Shaping a nanobody against a DUF5713 family protein

A glutamate sits in a loop on a DUF5713 family protein from Bacillota, just past a tyrosine and a phenylalanine at the end of a helix. The starting nanobody (VHH) in this design run surrounds it with side chains from its binding loops, the CDRs. The structures here are models, so every effect on binding is a computed forecast rather than a measurement.

The target, which may be one domain of the full protein: MDKIKLIITQVVHFLEEGKHSIEEVQQKLDEMTIAINELQNEFYQNDSEIETVARDSIGITVEEILQYFELDIDIEDALRKREW

The starting nanobody: EVQLQASGGGLVQPGGSLRLSCAASGIILSEYKTSWYRQAPGKQREVVATINTKGLEFYQDSVEGRFTISRDMAKNTVYLQMNSLKPEDTAVYFCNARLFGPDGRSYWGQGTQVTVSS

Folding the sequences together gives this model.
């Protein structure tokens, strides 16, 4: 939970910093998604899974971010690098 | 009736500057996500710059650092300041205002031609 929220918050801070290219936004979303993949691997190694609630919450949270910033990025494209 | 009037195009040499204007009537532009699009002959229309209802600006990679979108709320007008123009910026430029969401209405201005050539 806390590590995933921190990763997602970095995207929000990035978007709030003003001027961005669309490609930069997609790159940031890719970086976020890859960091979450790495957390998922950590959970598997410790006989844990990324929780179903956390997984659902990630999708909802990212979609809310896309809507708040009015980004025309489909959720499937935004999380295109996910392995969960 | 909603109207978007785009203007400010012209012929300019490489390295030159132009400012495009899009004046609106029938809507309040600051309530809409406002974008500049361009279309070169034989190519698809593409978004160049956007200013959302929160004032955040998003740019196509190829124009970032050279183009600036802005708006003047008193004149209900959105601008595109285009600096360091290149021949590949040659296109018809269109302004667009859209309510964000699945059923958001979208309004388009008529195009204004920008030609960058020596």

Residues are numbered sequentially along each chain, without an antibody numbering scheme.

That glutamate is target E70, and it anchors the first of two patches. Binder K33 in CDR1 and T53 in CDR2 hydrogen-bond to it, K54 forms a salt bridge with it, and N52 and F100 rest against it. Nearby, binder K33 and R98 pair with target D72. The second patch centers on a short target strand, K19 to S21, where binder E57 and Y59 make backbone-to-backbone hydrogen bonds, much as strands do in a sheet.

Each mutant is built on the current lead, the best design so far, and compared with it. At the outset, that is the starting nanobody.

1. What does Y59W, a larger aromatic ring in CDR2, do? Prediction: it stabilizes the complex. The tyrosine hydrogen-bonds through its backbone to target H20 and I22, but packs only against K19. Tryptophan keeps those bonds and spreads across K19, H20 and S21, so its broader ring probably helps by covering more of the strand. Elsewhere, binder L56 picks up target G18, and binder E64 leaves S21. Y59W joins the current lead.

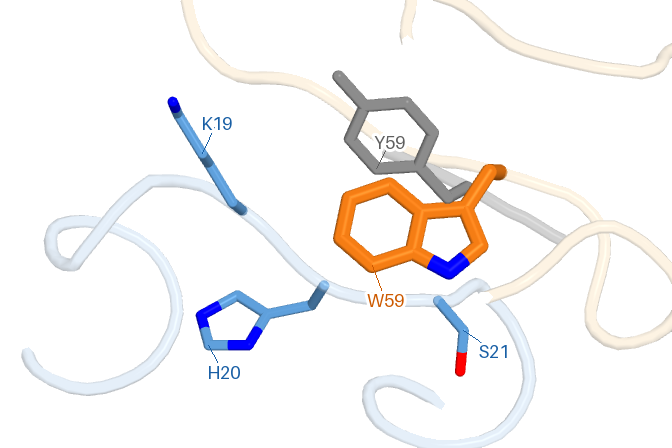
Y59W beside target K19, H20 and S21, with the old side chain in gray, the new one in orange and target residues in blue. Throughout, dashed lines are the polar contacts of just the one model drawn; the discussion ignores those that don't recur across predictions.

2. How does K33R, one positive residue for another in CDR1, fare? Prediction: the complex becomes more stable. The lysine hydrogen-bonds to the backbone of target E70 and forms a salt bridge with D72. Arginine does both and also lies against E70. Its longer reach and flat guanidinium group plausibly suit this acidic loop by adding surface contact while keeping the charge. K33R is carried forward.

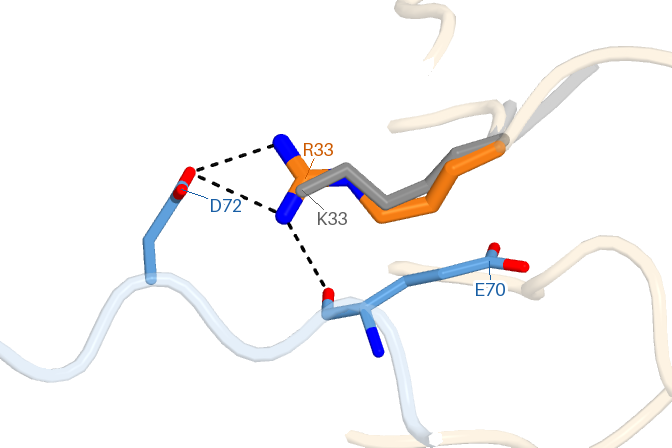
K33R with target E70 and D72.

3. What happens with L56R, which puts a charge into CDR2? Prediction: it strongly destabilizes the complex. The leucine nestles against target G18 and F69, between the two patches. With arginine, the model cannot place the nanobody reliably, so there are no new contacts to read. A long, charged side chain may be hard to accommodate in this largely nonpolar spot. The current lead keeps L56.

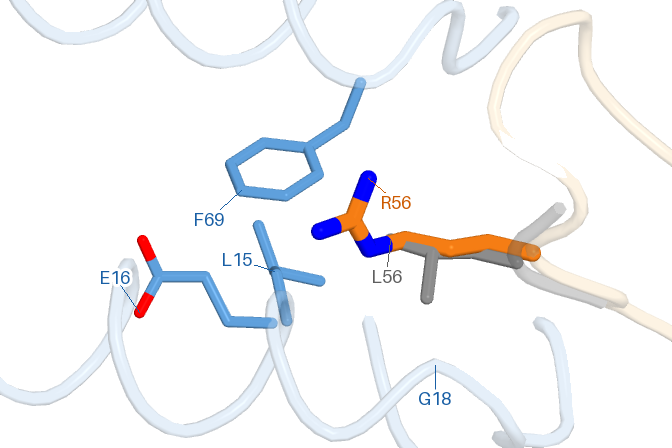
L56R near target L15, E16, G18 and F69.

4. What comes of changing two CDR2 residues together, K54R+E57H? Prediction: the pair destabilizes the complex. At binder position 54, arginine keeps the lysine's contacts with target Y68 and adds a hydrogen bond to it, but loses the salt bridge with E70. At 57, histidine gains a backbone bond with target G18 but gives up the salt bridge that glutamate makes with K19 in the current lead. Binder Y37 also gains a hydrogen bond to D72. The lost charge pairs may outweigh the new bonds, although the blame cannot be assigned to either mutation alone. Neither is kept.

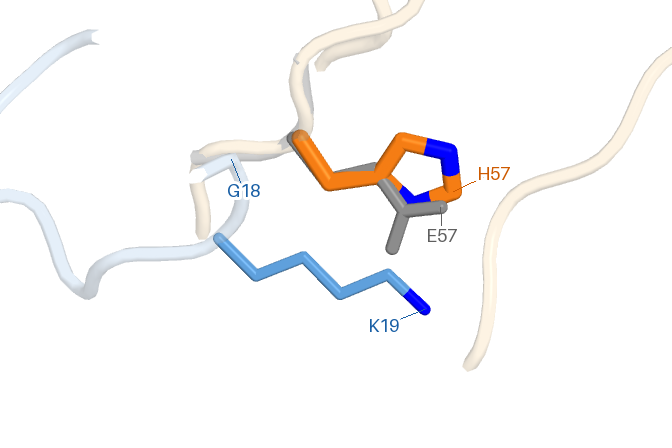
The E57H mutation of this pair, with target G18 and K19.

5. And E57D, the same charge on a shorter side chain? Prediction: destabilizing. Aspartate still packs on target K19, still forms the salt bridge and keeps the backbone bond with H20. It even adds a backbone bond with K19, so the contacts do not explain the setback. Glutamate's extra carbon may simply allow a more relaxed geometry. E57 stays.

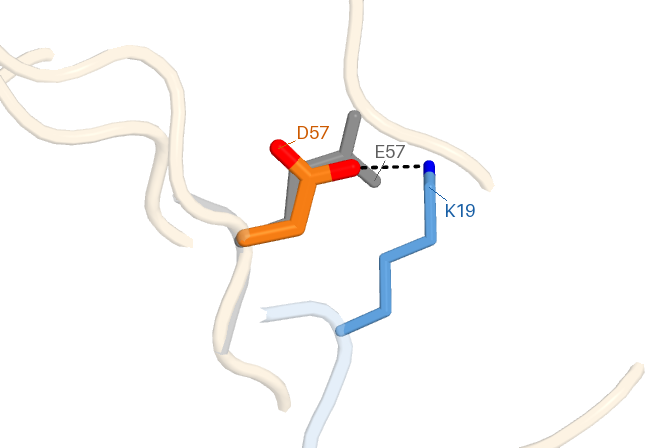
E57D next to target K19.

6. What is the effect of F58L, which trades a CDR2 ring for a smaller aliphatic group? Prediction: this mutant stabilizes the complex. Phenylalanine touches target H20, V25 and L71, whereas leucine touches only H20. Around it, binder E57 gains a backbone bond with G18, and F100 regains its starting contacts with Q67 and D72. The salt bridges from binder R33 to D72 and from E57 to K19 both drop out. One reading is that the smaller residue lets CDR2 settle better against the target strand, though these mixed changes do not prove it. F58L enters the current lead.

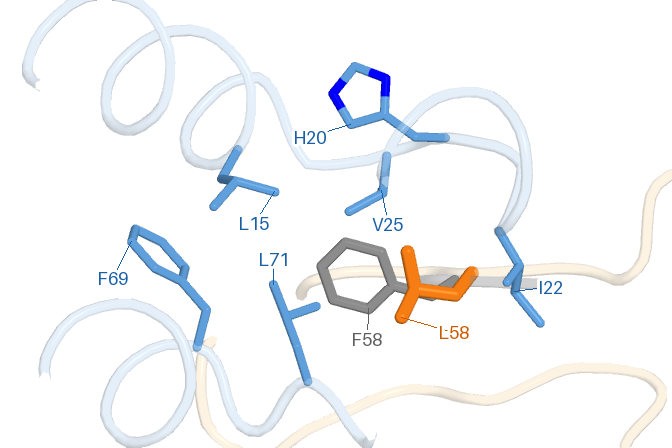
F58L among target residues including H20, V25 and L71.

7. Where does L56T, a small polar residue in CDR2, leave the design? Prediction: the complex is sharply destabilized. Leucine's packing on target G18 and F69 gives way to a model with no dependable binding arrangement. Threonine is shorter and branches at its beta carbon, right beside the backbone, and this mutant alone cannot tell us whether size, shape or polarity matters. It is set aside.

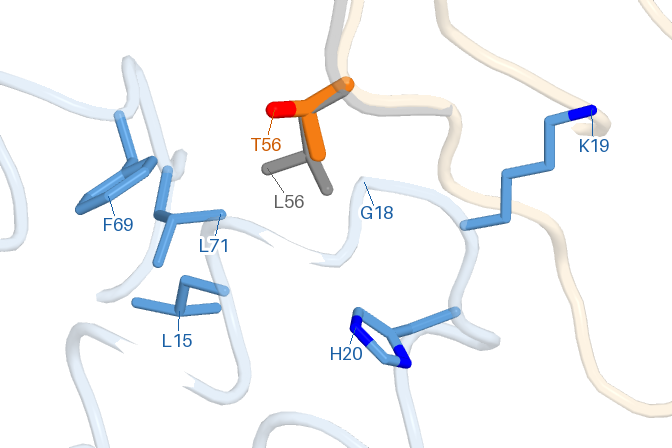
L56T with nearby target residues including L15, G18 and F69.

8. What about L29V, a shorter hydrophobic residue in CDR1? Prediction: stability is essentially unchanged. Neither leucine nor valine makes lasting contact with the target, which likely explains the indifference. Belonging to a CDR does not by itself put a residue in the interface. The current lead retains L29.

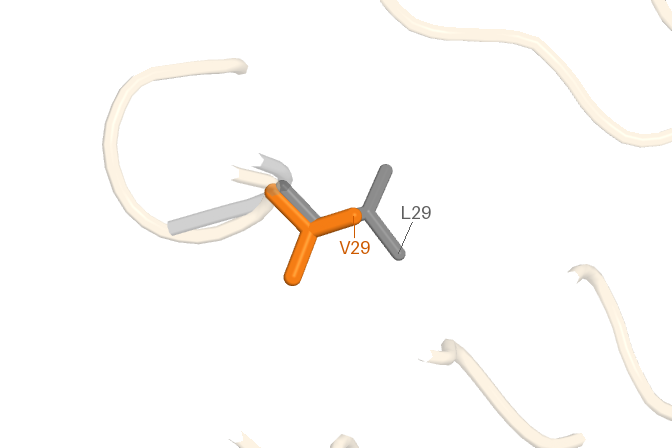
L29V, with no target residue close enough to be drawn.

9. How does L56I, a swap between isomers, turn out? Prediction: it destabilizes the complex by a wide margin. Isoleucine touches target G18 and F69 just as leucine does, so the contacts alone offer no explanation. What it shares with threonine is beta branching, which may crowd the neighbors or strain the backbone here. Hydrophobicity is evidently not enough, and leucine remains.

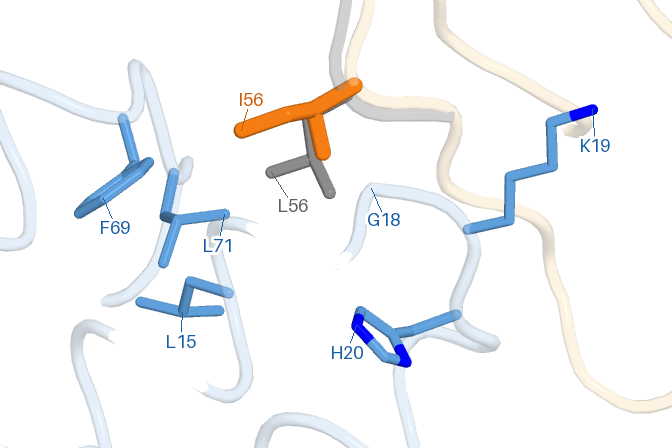
L56I with surrounding target residues including G18 and F69.

10. What follows from W59F, a single ring in place of a double one? Prediction: a less stable complex. Phenylalanine preserves the backbone bonds with target H20 and I22, but its packing shrinks from K19, H20 and S21 to K19 alone. This resembles the original tyrosine and supports the idea that ring area matters along this strand. The current lead holds on to W59.

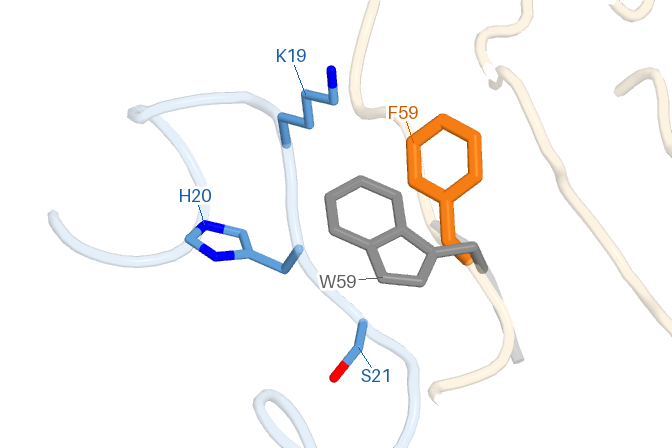
W59F alongside target K19, H20 and S21.

11. What does removing a CDR3 side chain with R98G do? Prediction: it neither stabilizes nor destabilizes the complex appreciably. Arginine forms a salt bridge with target D72, and glycine has no persistent contact at all. That bridge seems to contribute little on balance, perhaps because water competes well for exposed charges. With nothing gained, R98 stays.

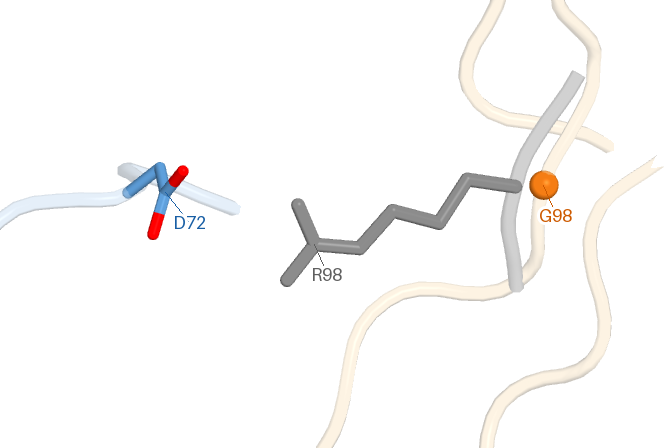
R98G near target D72.

12. How does W59Y+P102R, spanning CDR2 and CDR3, compare? Prediction: together the mutations destabilize the complex. Tyrosine keeps the backbone bonds with target H20 and I22 but loses all of tryptophan's packing on the strand, while binder E64 returns to S21. Position 102 has no regular target contact as either proline or arginine. Mutant 1 makes the loss of tryptophan the likelier cause, though replacing a proline could also alter CDR3. Both are discarded.

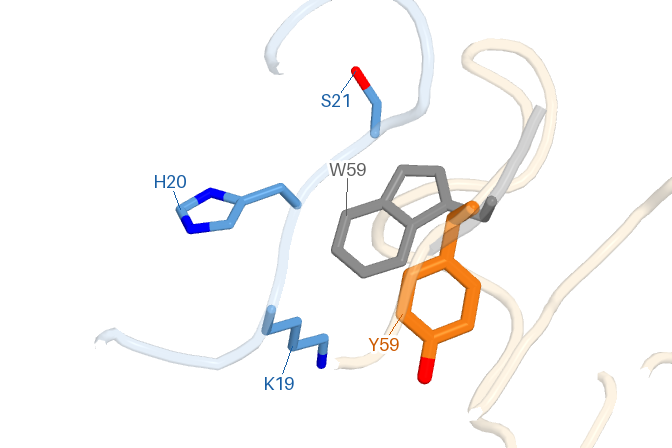
The W59Y mutation of this pair, with target K19, H20 and S21.

13. What does L56R do now that its neighbor at 58 is leucine? Prediction: it again greatly destabilizes the complex. The original leucine at 56 lies against target G18 and F69, while the arginine mutant yields no trustworthy placement. The smaller neighbor apparently does nothing to make a long cation acceptable, and the current lead is unchanged.

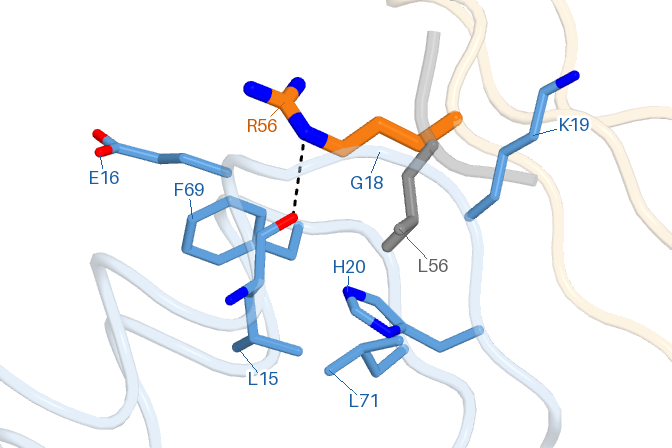
L56R amid target residues including L15, E16, G18 and F69.

14. And L56Q, a neutral amide at the same position? Prediction: stability stays about level. Glutamine retains leucine's packing on target G18 and F69 and adds a hydrogen bond to the backbone of L15. The salt bridge between binder R33 and target D72 also returns. Polarity is therefore tolerated in the model, and like leucine, glutamine is uncharged and unbranched at the beta carbon. The new bond may just repay the cost of taking an amide out of water. L56 is retained.

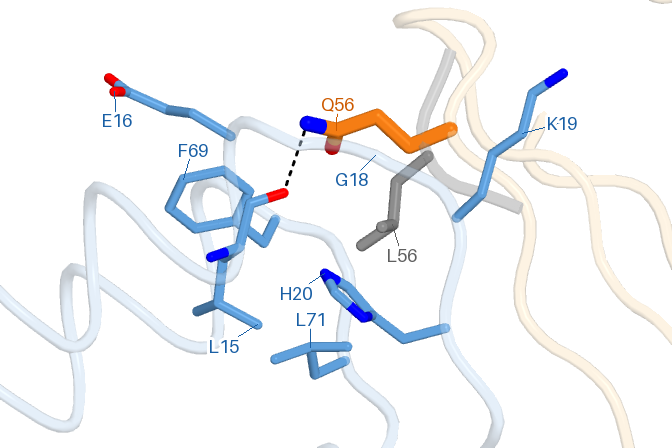
L56Q with target residues including L15, G18 and F69.

15. What happens when the amide goes to position 59 instead, in W59Q? Prediction: the complex is severely destabilized. Tryptophan covers target K19, H20 and S21, whereas glutamine leaves the model without a credible docked structure. Glutamine could in principle make the same backbone bonds, which suggests they need support from a broad, rigid side chain. The mutation is dropped.

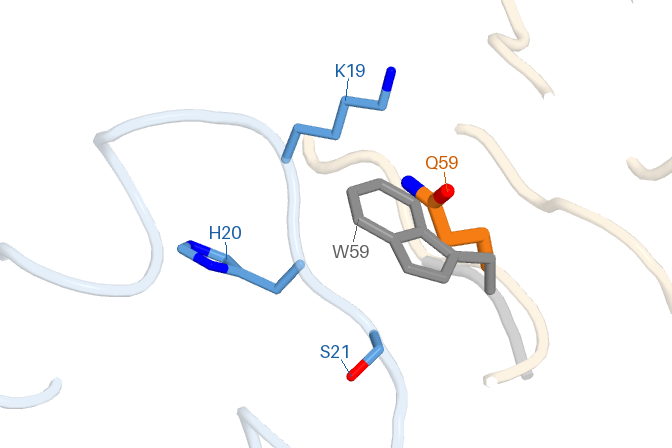
W59Q beside target K19, H20 and S21.

16. What is the result of R98K+G104S, both in CDR3? Prediction: the combination stabilizes the complex. Lysine keeps arginine's salt bridge with target D72, and position 104 makes no sustained contact before or after. Binder R33 recovers its own bridge to D72, while F100 lets go of Q67 and D72. Lysine might leave more room for R33, or serine might stiffen the loop, but neither mutation is tested alone. Both pass into the current lead.

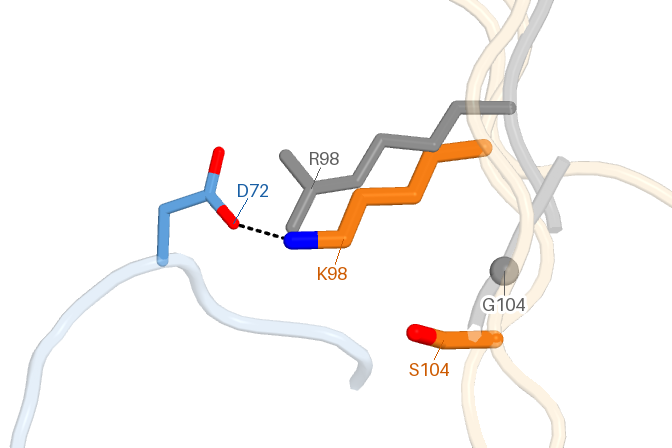
R98K and G104S, with target D72.

17. How does L56N, a shorter amide in CDR2, perform? Prediction: there is no appreciable change in stability. In the current lead, leucine touches target L15, G18 and F69, while asparagine touches only G18. Losing that packing at so little cost suggests that side-chain shape matters more here than nonpolar contact. Asparagine, too, is neutral and lacks a beta branch. Leucine stays in place.

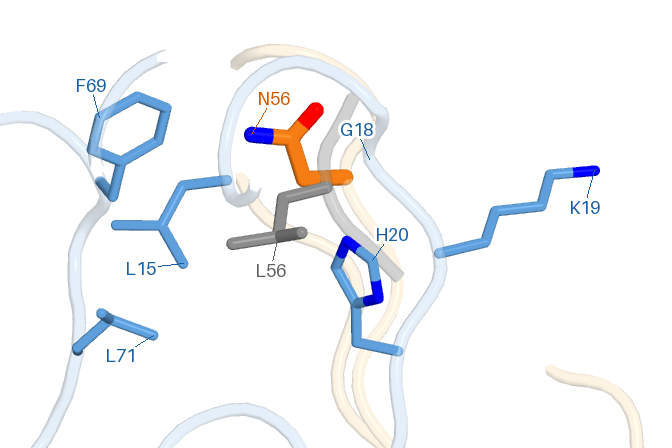
L56N with neighboring target residues including L15, G18 and F69.

The best design overall is mutant 16, which carries K33R+F58L+Y59W+R98K+G104S. It is predicted to form a much more stable complex than the starting nanobody, though confidence in its modeled interface is only moderate.

Its sequence: EVQLQASGGGLVQPGGSLRLSCAASGIILSEYRTSWYRQAPGKQREVVATINTKGLELWQDSVEGRFTISRDMAKNTVYLQMNSLKPEDTAVYFCNAKLFGPDSRSYWGQGTQVTVSS

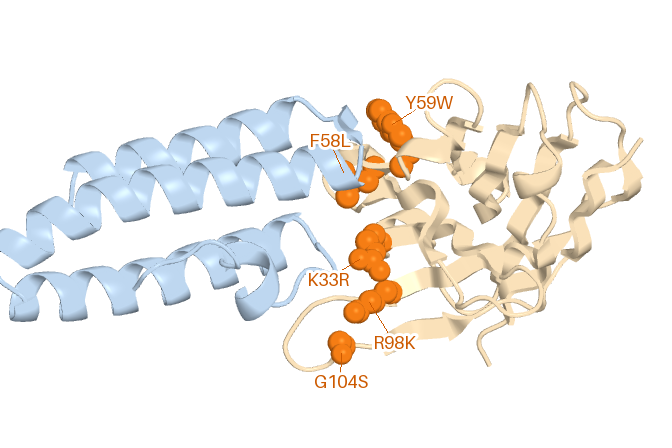
The whole final complex, with the target in pale blue, the binder in pale orange and side chains that differ from the start as orange spheres.

So what does this target want from a binder? Along its K19 to S21 strand, the predictions favor backbone pairing from binder positions 57 and 59, backed by a broad aromatic side chain at 59. Tryptophan does better there than tyrosine or phenylalanine, and far better than glutamine. Glutamate is preferred to aspartate at 57, and leucine to phenylalanine at 58, even though leucine touches less of the target.

Around target E70 and D72, the favored design offers positive charge and hydrogen bonds. Arginine is preferred to lysine at binder 33, and N52, T53, K54 and F100 complete the grip, although those four are never varied individually. Lysine at 98 is favored in company with serine at 104, but the salt bridge from 98 looks dispensable.

Between the patches, next to target G18 and F69, the predictions favor an uncharged residue without beta branching at binder 56. Leucine, glutamine and asparagine all serve about equally, while arginine, threonine and isoleucine are the ones to avoid.